Scientist: The target is AmmeMemoRadiSam system protein A from Chloroflexota, possibly just one domain of it: MSHPLVELARQTLQETIVHHRPFSAPADVVQQFPTPAAVFVTLWTADGALRGCIGSVVPVTASLAAEVVAGSVAAATRDPRFRPVTPDEVPSLRIEVSVLGEPEPVDSLSDLDPARFGVIVVRQRDGRRGLLLPNIEGIETPALQVALARRKATIGADEPIRLFRFSTEKYD

The starting design is a 68-residue minibinder: RKVRYRVRYYDKDDELKTKEVVLEDGKIKFEGEIITTNDLPHFDELTGTVDAFVKIDGKIQLLHLKLQ

Predicted starting complex, target first:
Amino acid sequence: MSHPLVELARQTLQETIVHHRPFSAPADVVQQFPTPAAVFVTLWTADGALRGCIGSVVPVTASLAAEVVAGSVAAATRDPRFRPVTPDEVPSLRIEVSVLGEPEPVDSLSDLDPARFGVIVVRQRDGRRGLLLPNIEGIETPALQVALARRKATIGADEPIRLFRFSTEKYD
Amino acid sequence: RKVRYRVRYYDKDDELKTKEVVLEDGKIKFEGEIITTNDLPHFDELTGTVDAFVKIDGKIQLLHLKLQ
């Protein structure tokens, strides 16, 4: 019993990769998820190797369902780390859909939890931002998570920042 | 298949560095470590970037890779 977004991703690959047909999200799936959100689609081989993973930390389409359709095609065909997925591979792929929640401001490190929340640091003087996802192996404290988010965006350790957290929901 | 990246990272002295690396056969070699594709999270198609987090000398290092 797969989550509807995972079923949508699978249907997308079936139609676009196996049957070579354009595919758009069905209206009932669009209505089931009315709030736009950023999405990653991750494809794994049956034996657990990464096969493709495309997404953005901001939504680029009008609906969550459309993000999943676009992300599925991108993960299968446009990840530069891999050759395009072939029709023969589609039945055995394991599909994971990650949906990012809306960021919310936080006042202190005590509101962060790297196992549950990603972080966005925003430099106060110019709005430069760095983002890290939650649940990254080895990044187990809020202080380290924030420090690495600063480094990702080349924000100095002493520069004033604002902090935001966001959740992710993973479906497989 | 070979894919070239520019890696931005902070070295052991906390100095910002860049260099070029190649992803080949699902692997990048960086400072004596092997980074596999399973260690690379999502590829951001809008910016052409991916992050890797590797442990070097007991310390987590962020490698910010940009597609060339």

How does it sit?

Colleague: All structures and binding effects here are computed, not measured. A binder loop lies along the target's C53 and I54, with F43 pairing backbones with C53 and E45 forming a salt bridge to R78. The binder's strands meet a hydrophobic patch around target I136 and the helix bearing R151 and K152.

Scientist: Might the F43→W, D44→A, H64→N mutant be expected to bind more poorly?

Colleague: Yes, far more poorly, with no reliable pose. In the parent, loop residue F43 nestles against target I54 and P80, while D44 and strand residue H64 only graze G55 and K152. Tryptophan may be too bulky, but no swap is isolated.

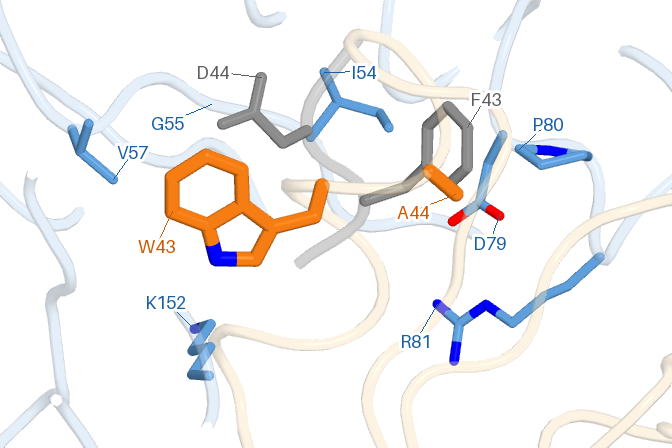
F43→W and D44→A near target I54, G55 and P80, with old side chains gray, new ones orange and target residues blue. Each close-up shows one of several predicted models, with close polar atoms joined by dashes; the discussion ignores those that don't recur across predictions.

Scientist: How would you classify R1→E, E45→K, F53→E?

Colleague: Strongly detrimental to predicted affinity, and the placement is uncertain. The parent's R1 hydrogen-bonds to the target's P80 backbone. Lysine at 45 would face target R78 with like charge, and glutamate at 53 would bring charge to the hydrophobic L132, I136, I139 and L148. Either could hurt.

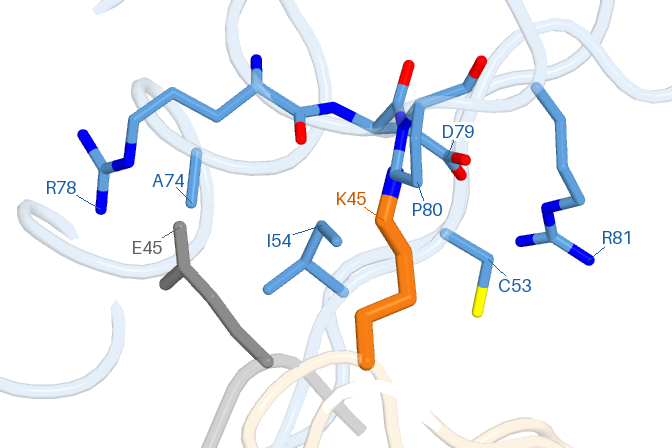
E45→K laid onto the parent's pose, near target I54 and R78.

Scientist: Does Y5→Q, Y10→N, D44→F hold on as well?

Colleague: No, its predicted hold is far weaker, with no dependable pose. The binder's first strand gives up aromatic rings that brush target R81 and rest on R151, and its loop gains bulk beside G55. I can't separate those effects.

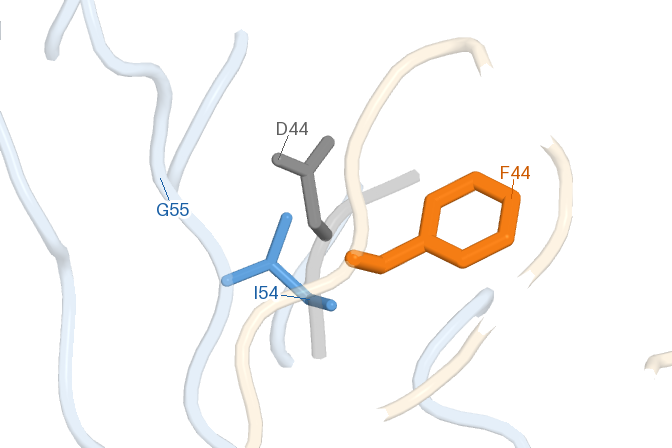
D44→F beside target I54 and G55.

Scientist: What verdict would you give D14→Y, F53→M, L67→M?

Colleague: Very unfavourable for predicted binding, again without a trustworthy pose. Tyrosine cannot make D14's salt bridge to target R151. Flexible methionines may also fit less snugly than F53 on the hydrophobic patch and L67 on target P80.

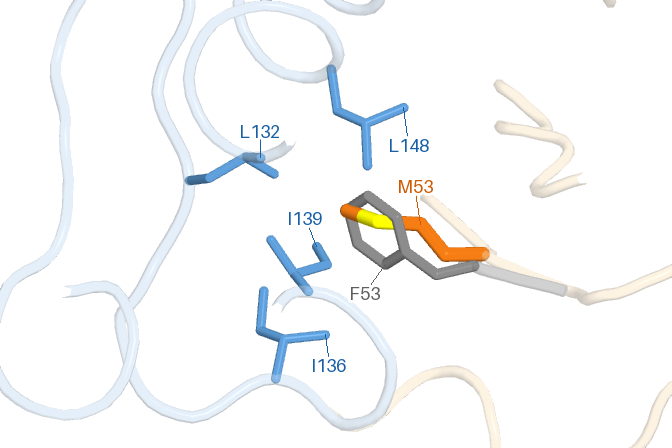
F53→M among target L132, I136, I139 and L148.

Scientist: Is binding preserved with R6→L?

Colleague: Preserved and greatly improved, the prediction says, so this becomes the parent. Neither residue at this first-strand position keeps contact with the target. Elsewhere, binder P41 gains target L50 and C53, and D44 gains S56, while T37 loses F82 and L62 loses R151. Leucine may steady the fold, but the contacts give no direct explanation.

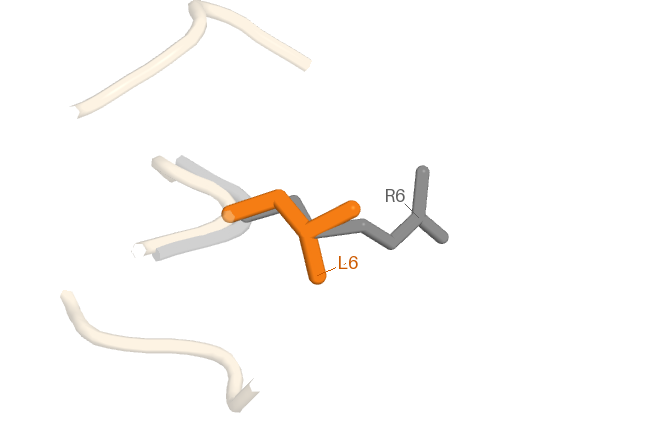
R6→L, with no target residue close enough to draw.

Scientist: Might R1→M, Y5→F, H42→M bind more poorly?

Colleague: No, it should bind better, and all three swaps carry forward. M1 trades a hydrogen bond for contact with target R81 and F82, and F5 still grazes R81. In the loop, M42 keeps target F40 and C53 but loses L133. Binder T37 regains F82, while P41 and D44 lose contacts. Methionine plausibly suits these nonpolar surfaces, though the credit is shared.

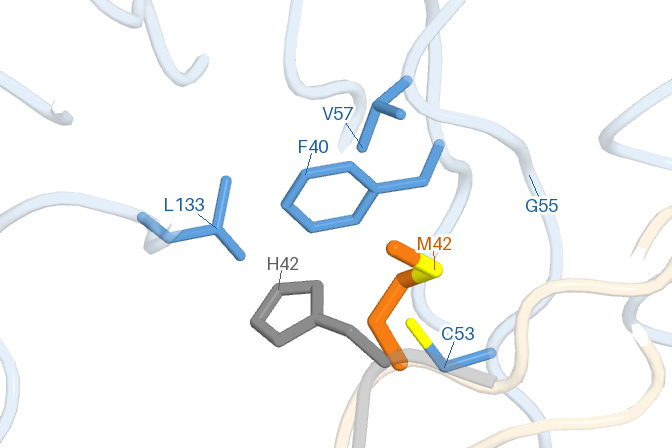
H42→M near target F40, C53 and L133.

Scientist: How would you class Y10→F, L16→F, L67→V?

Colleague: Detrimental to modelled affinity. On the strands, F10 still meets target R151 and position 16 still only skims T154. The shorter V67 no longer reaches target P80, one plausible cost.

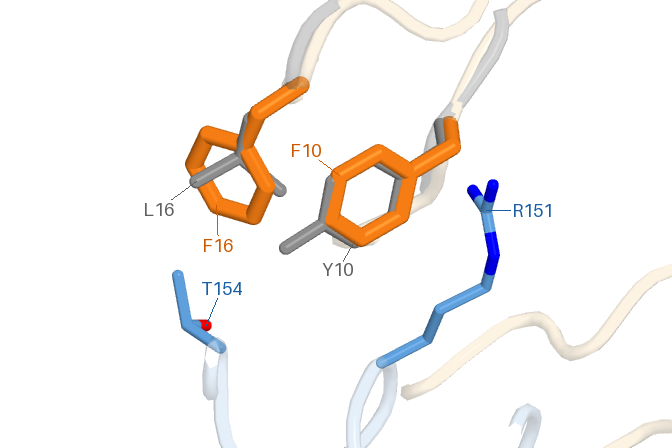
Y10→F and L16→F near target R151 and T154.

Scientist: Does K17→R hold on as well as the parent?

Colleague: Yes, about as well in the prediction, and the parent stays. This second-strand position keeps its charge and makes no lasting target contact either way.

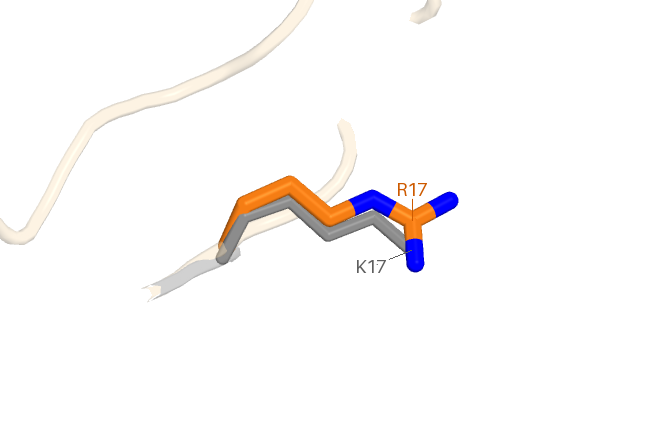
K17→R, with no target residue within drawing range.

Scientist: Your verdict on Y10→Q, F43→L, L46→Y?

Colleague: Unfavourable; predicted binding falls sharply. Q10 adds a hydrogen bond to target R151, but binder D14 loses its salt bridge there. L43 keeps phenylalanine's contacts and adds R81. Y46 loses the loop's contact with target S56 and V60, perhaps because the ring fits poorly.

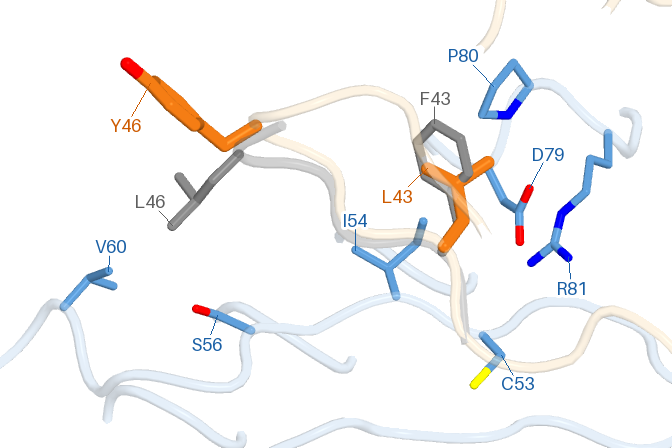
F43→L and L46→Y near target I54, S56, V60 and P80.

Scientist: Is binding preserved in Y10→F, I60→T, L62→V?

Colleague: No, it's predicted to drop. F10 stays against target R151. On the last strand, T60 replaces nonpolar contact with a hydrogen bond to the target's G138 backbone, and V62 touches L148 as well as K152. The new contacts don't explain the decline.

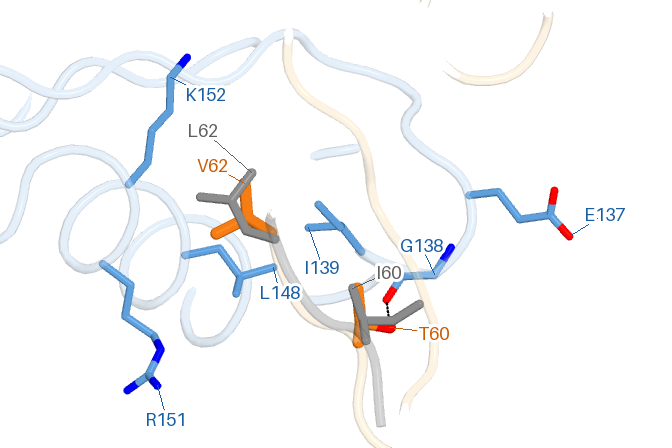
I60→T and L62→V near target G138, L148 and K152.

Scientist: Might R8→F, Y10→F, H64→N bind more poorly?

Colleague: Yes, much poorer binding is expected. F10 retains target R151, but F8 cannot donate arginine's hydrogen bond to the K152 backbone and also leaves T154. N64 loses K152, and binder L46 slips off S56 and V60. The binder's strands seem less well anchored.

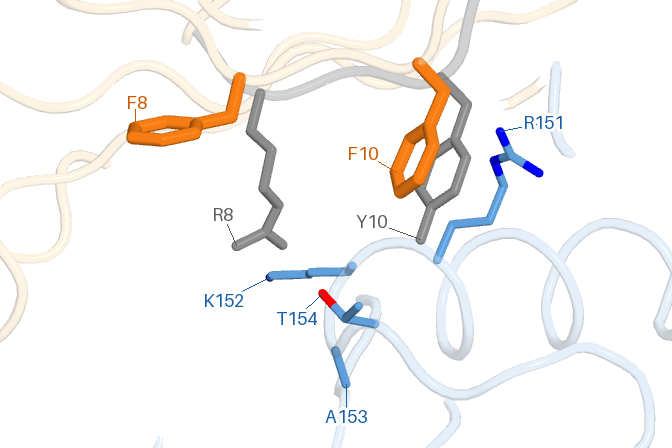
R8→F and Y10→F beside target R151, K152 and T154.

Scientist: Is N38→Q enhancing, neutral or detrimental?

Colleague: Neutral for predicted affinity, so it isn't kept. Either amide on this loop hydrogen-bonds to the backbone of target G48 and L50, which apparently tolerates the extra length.

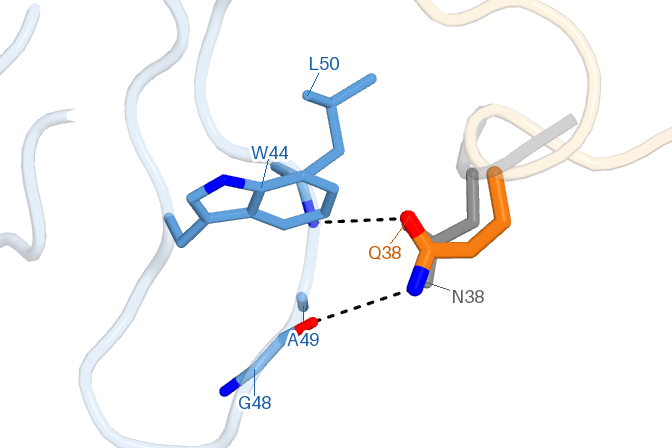
N38→Q near target G48, A49 and L50.

Scientist: Does E45→D hold on as well?

Colleague: Yes, just about as well in the model, and the parent is unchanged. The shorter acid still touches target I54 and pairs with R78, though binder M1 loses R81. Charge seems to matter more than reach here.

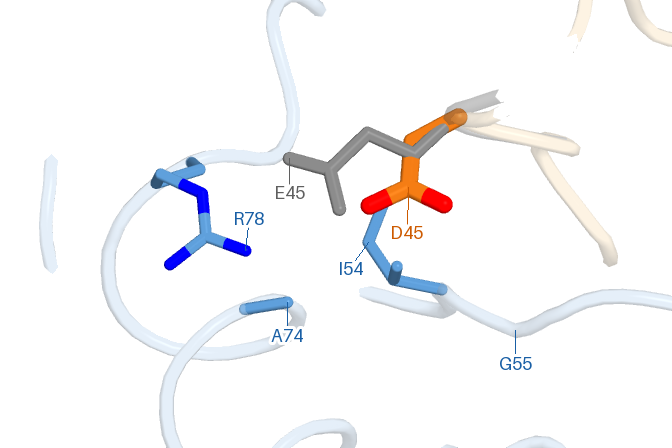
E45→D beside target I54 and R78.

Scientist: What's the verdict on D13→N, E33→I, Q61→M?

Colleague: Favourable; predicted binding goes up, and this is the new parent. Loop position 13 and strand positions 33 and 61 have no persistent target contact before or after. Yet binder P41 gains target L50, M42 gains L133 and F43 gains R81. The effect looks indirect, and I can't assign it to one swap.

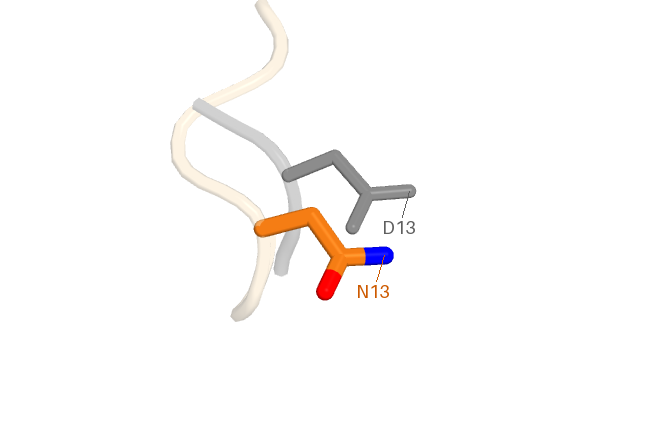
D13→N, with no target residue near enough to show.

Scientist: Is binding preserved with L62→D?

Colleague: No, it's predicted to weaken. Aspartate on this strand forms a salt bridge with target R151 and touches L148, but gives up leucine's contact with K152. Binder F5, P41 and M42 lose contacts too. Stripping water from the acid may cost more than the bridge repays.

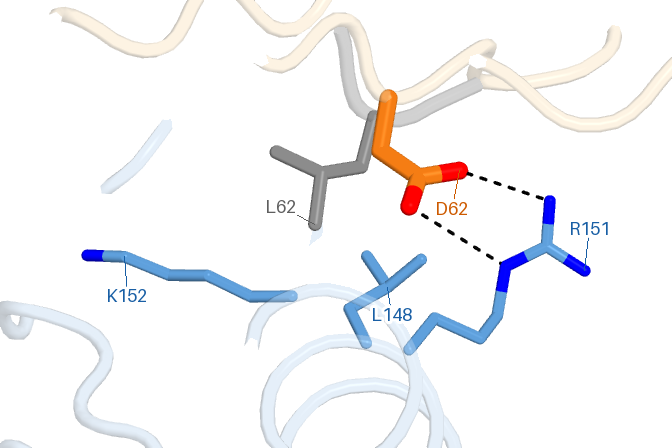
L62→D near target L148, R151 and K152.

Scientist: Might E45→D, F53→I, L62→W bind more poorly?

Colleague: Yes, it should bind far more poorly. D45 keeps target R78 but lacks this parent's backbone hydrogen bond to G55. The smaller I53 loses target L132, and bulky W62 adds R151. Since E45→D alone is neutral on the previous parent, I suspect the strand swaps.

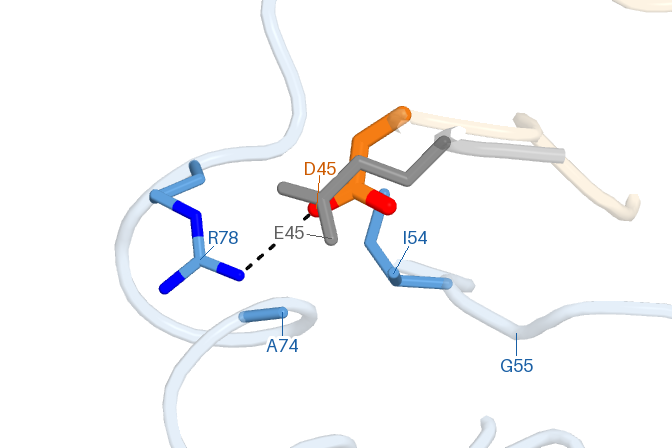
E45→D near target I54, G55 and R78.

Scientist: How would you classify M1→H, Y10→L, N38→H?

Colleague: Strongly detrimental to predicted affinity. H1 loses target F82, and H38 loses the hydrogen bonds to G48 and L50, perhaps because a ring can't mimic the amide's geometry. L10 still touches target R151, but binder D14's salt bridge to it disappears.

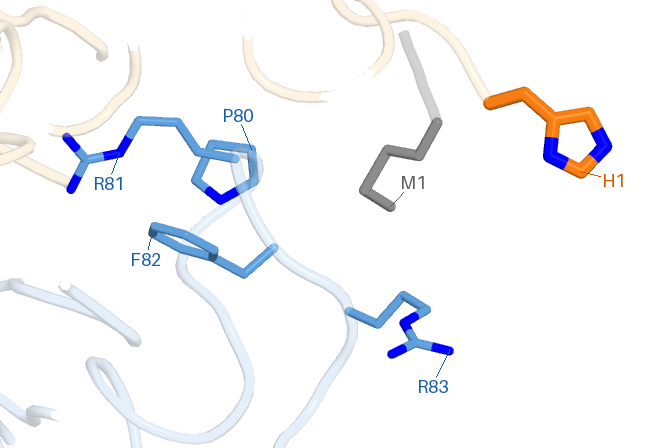
M1→H near target R81 and F82.

Scientist: Which design comes out best overall?

Colleague: The one carrying R1→M, Y5→F, R6→L, D13→N, E33→I, H42→M and Q61→M. It is predicted to bind far better than the start, with a confidently modelled interface: MKVRFLVRYYDKNDELKTKEVVLEDGKIKFEGIIITTNDLPMFDELTGTVDAFVKIDGKIMLLHLKLQ

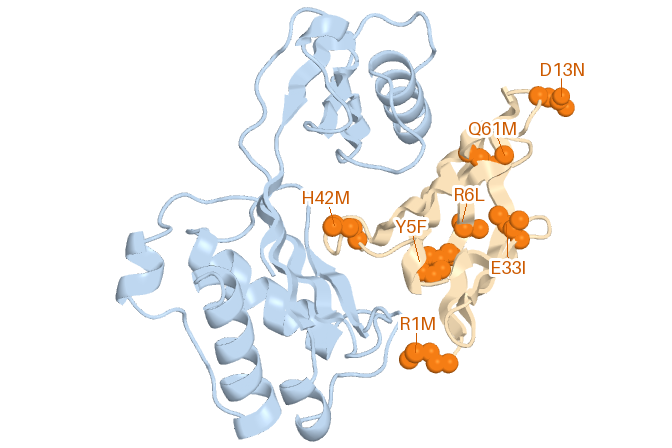
The final complex, with the target pale blue, the binder pale orange and side chains that differ from the start as orange spheres.

Scientist: So what does this target want from a binder?

Colleague: The predictions favor a loop that pairs backbones with target C53 and G55, with hydrophobic M42, F43 and L46 against target F40, P80 and V60 respectively. They favor an amide at binder 38 for the G48 and L50 backbone, and an acid at 45 for R78.

On the strands, the favored design sets F53 on the hydrophobic patch, with I60 and L62 nearby, and L67 on target P80. Binder R8, Y10, D14 and D51 engage target R151 and K152, while M1 covers F82. Outside the interface, leucine at 6 is favored over arginine.

The predictions argue against an acid at 62, even one that forms a salt bridge. More tentatively, since those swaps come in groups, avoid a positive charge at 45, replacing F53 or Y10, and losing the polar contacts at 8, 14 and 38.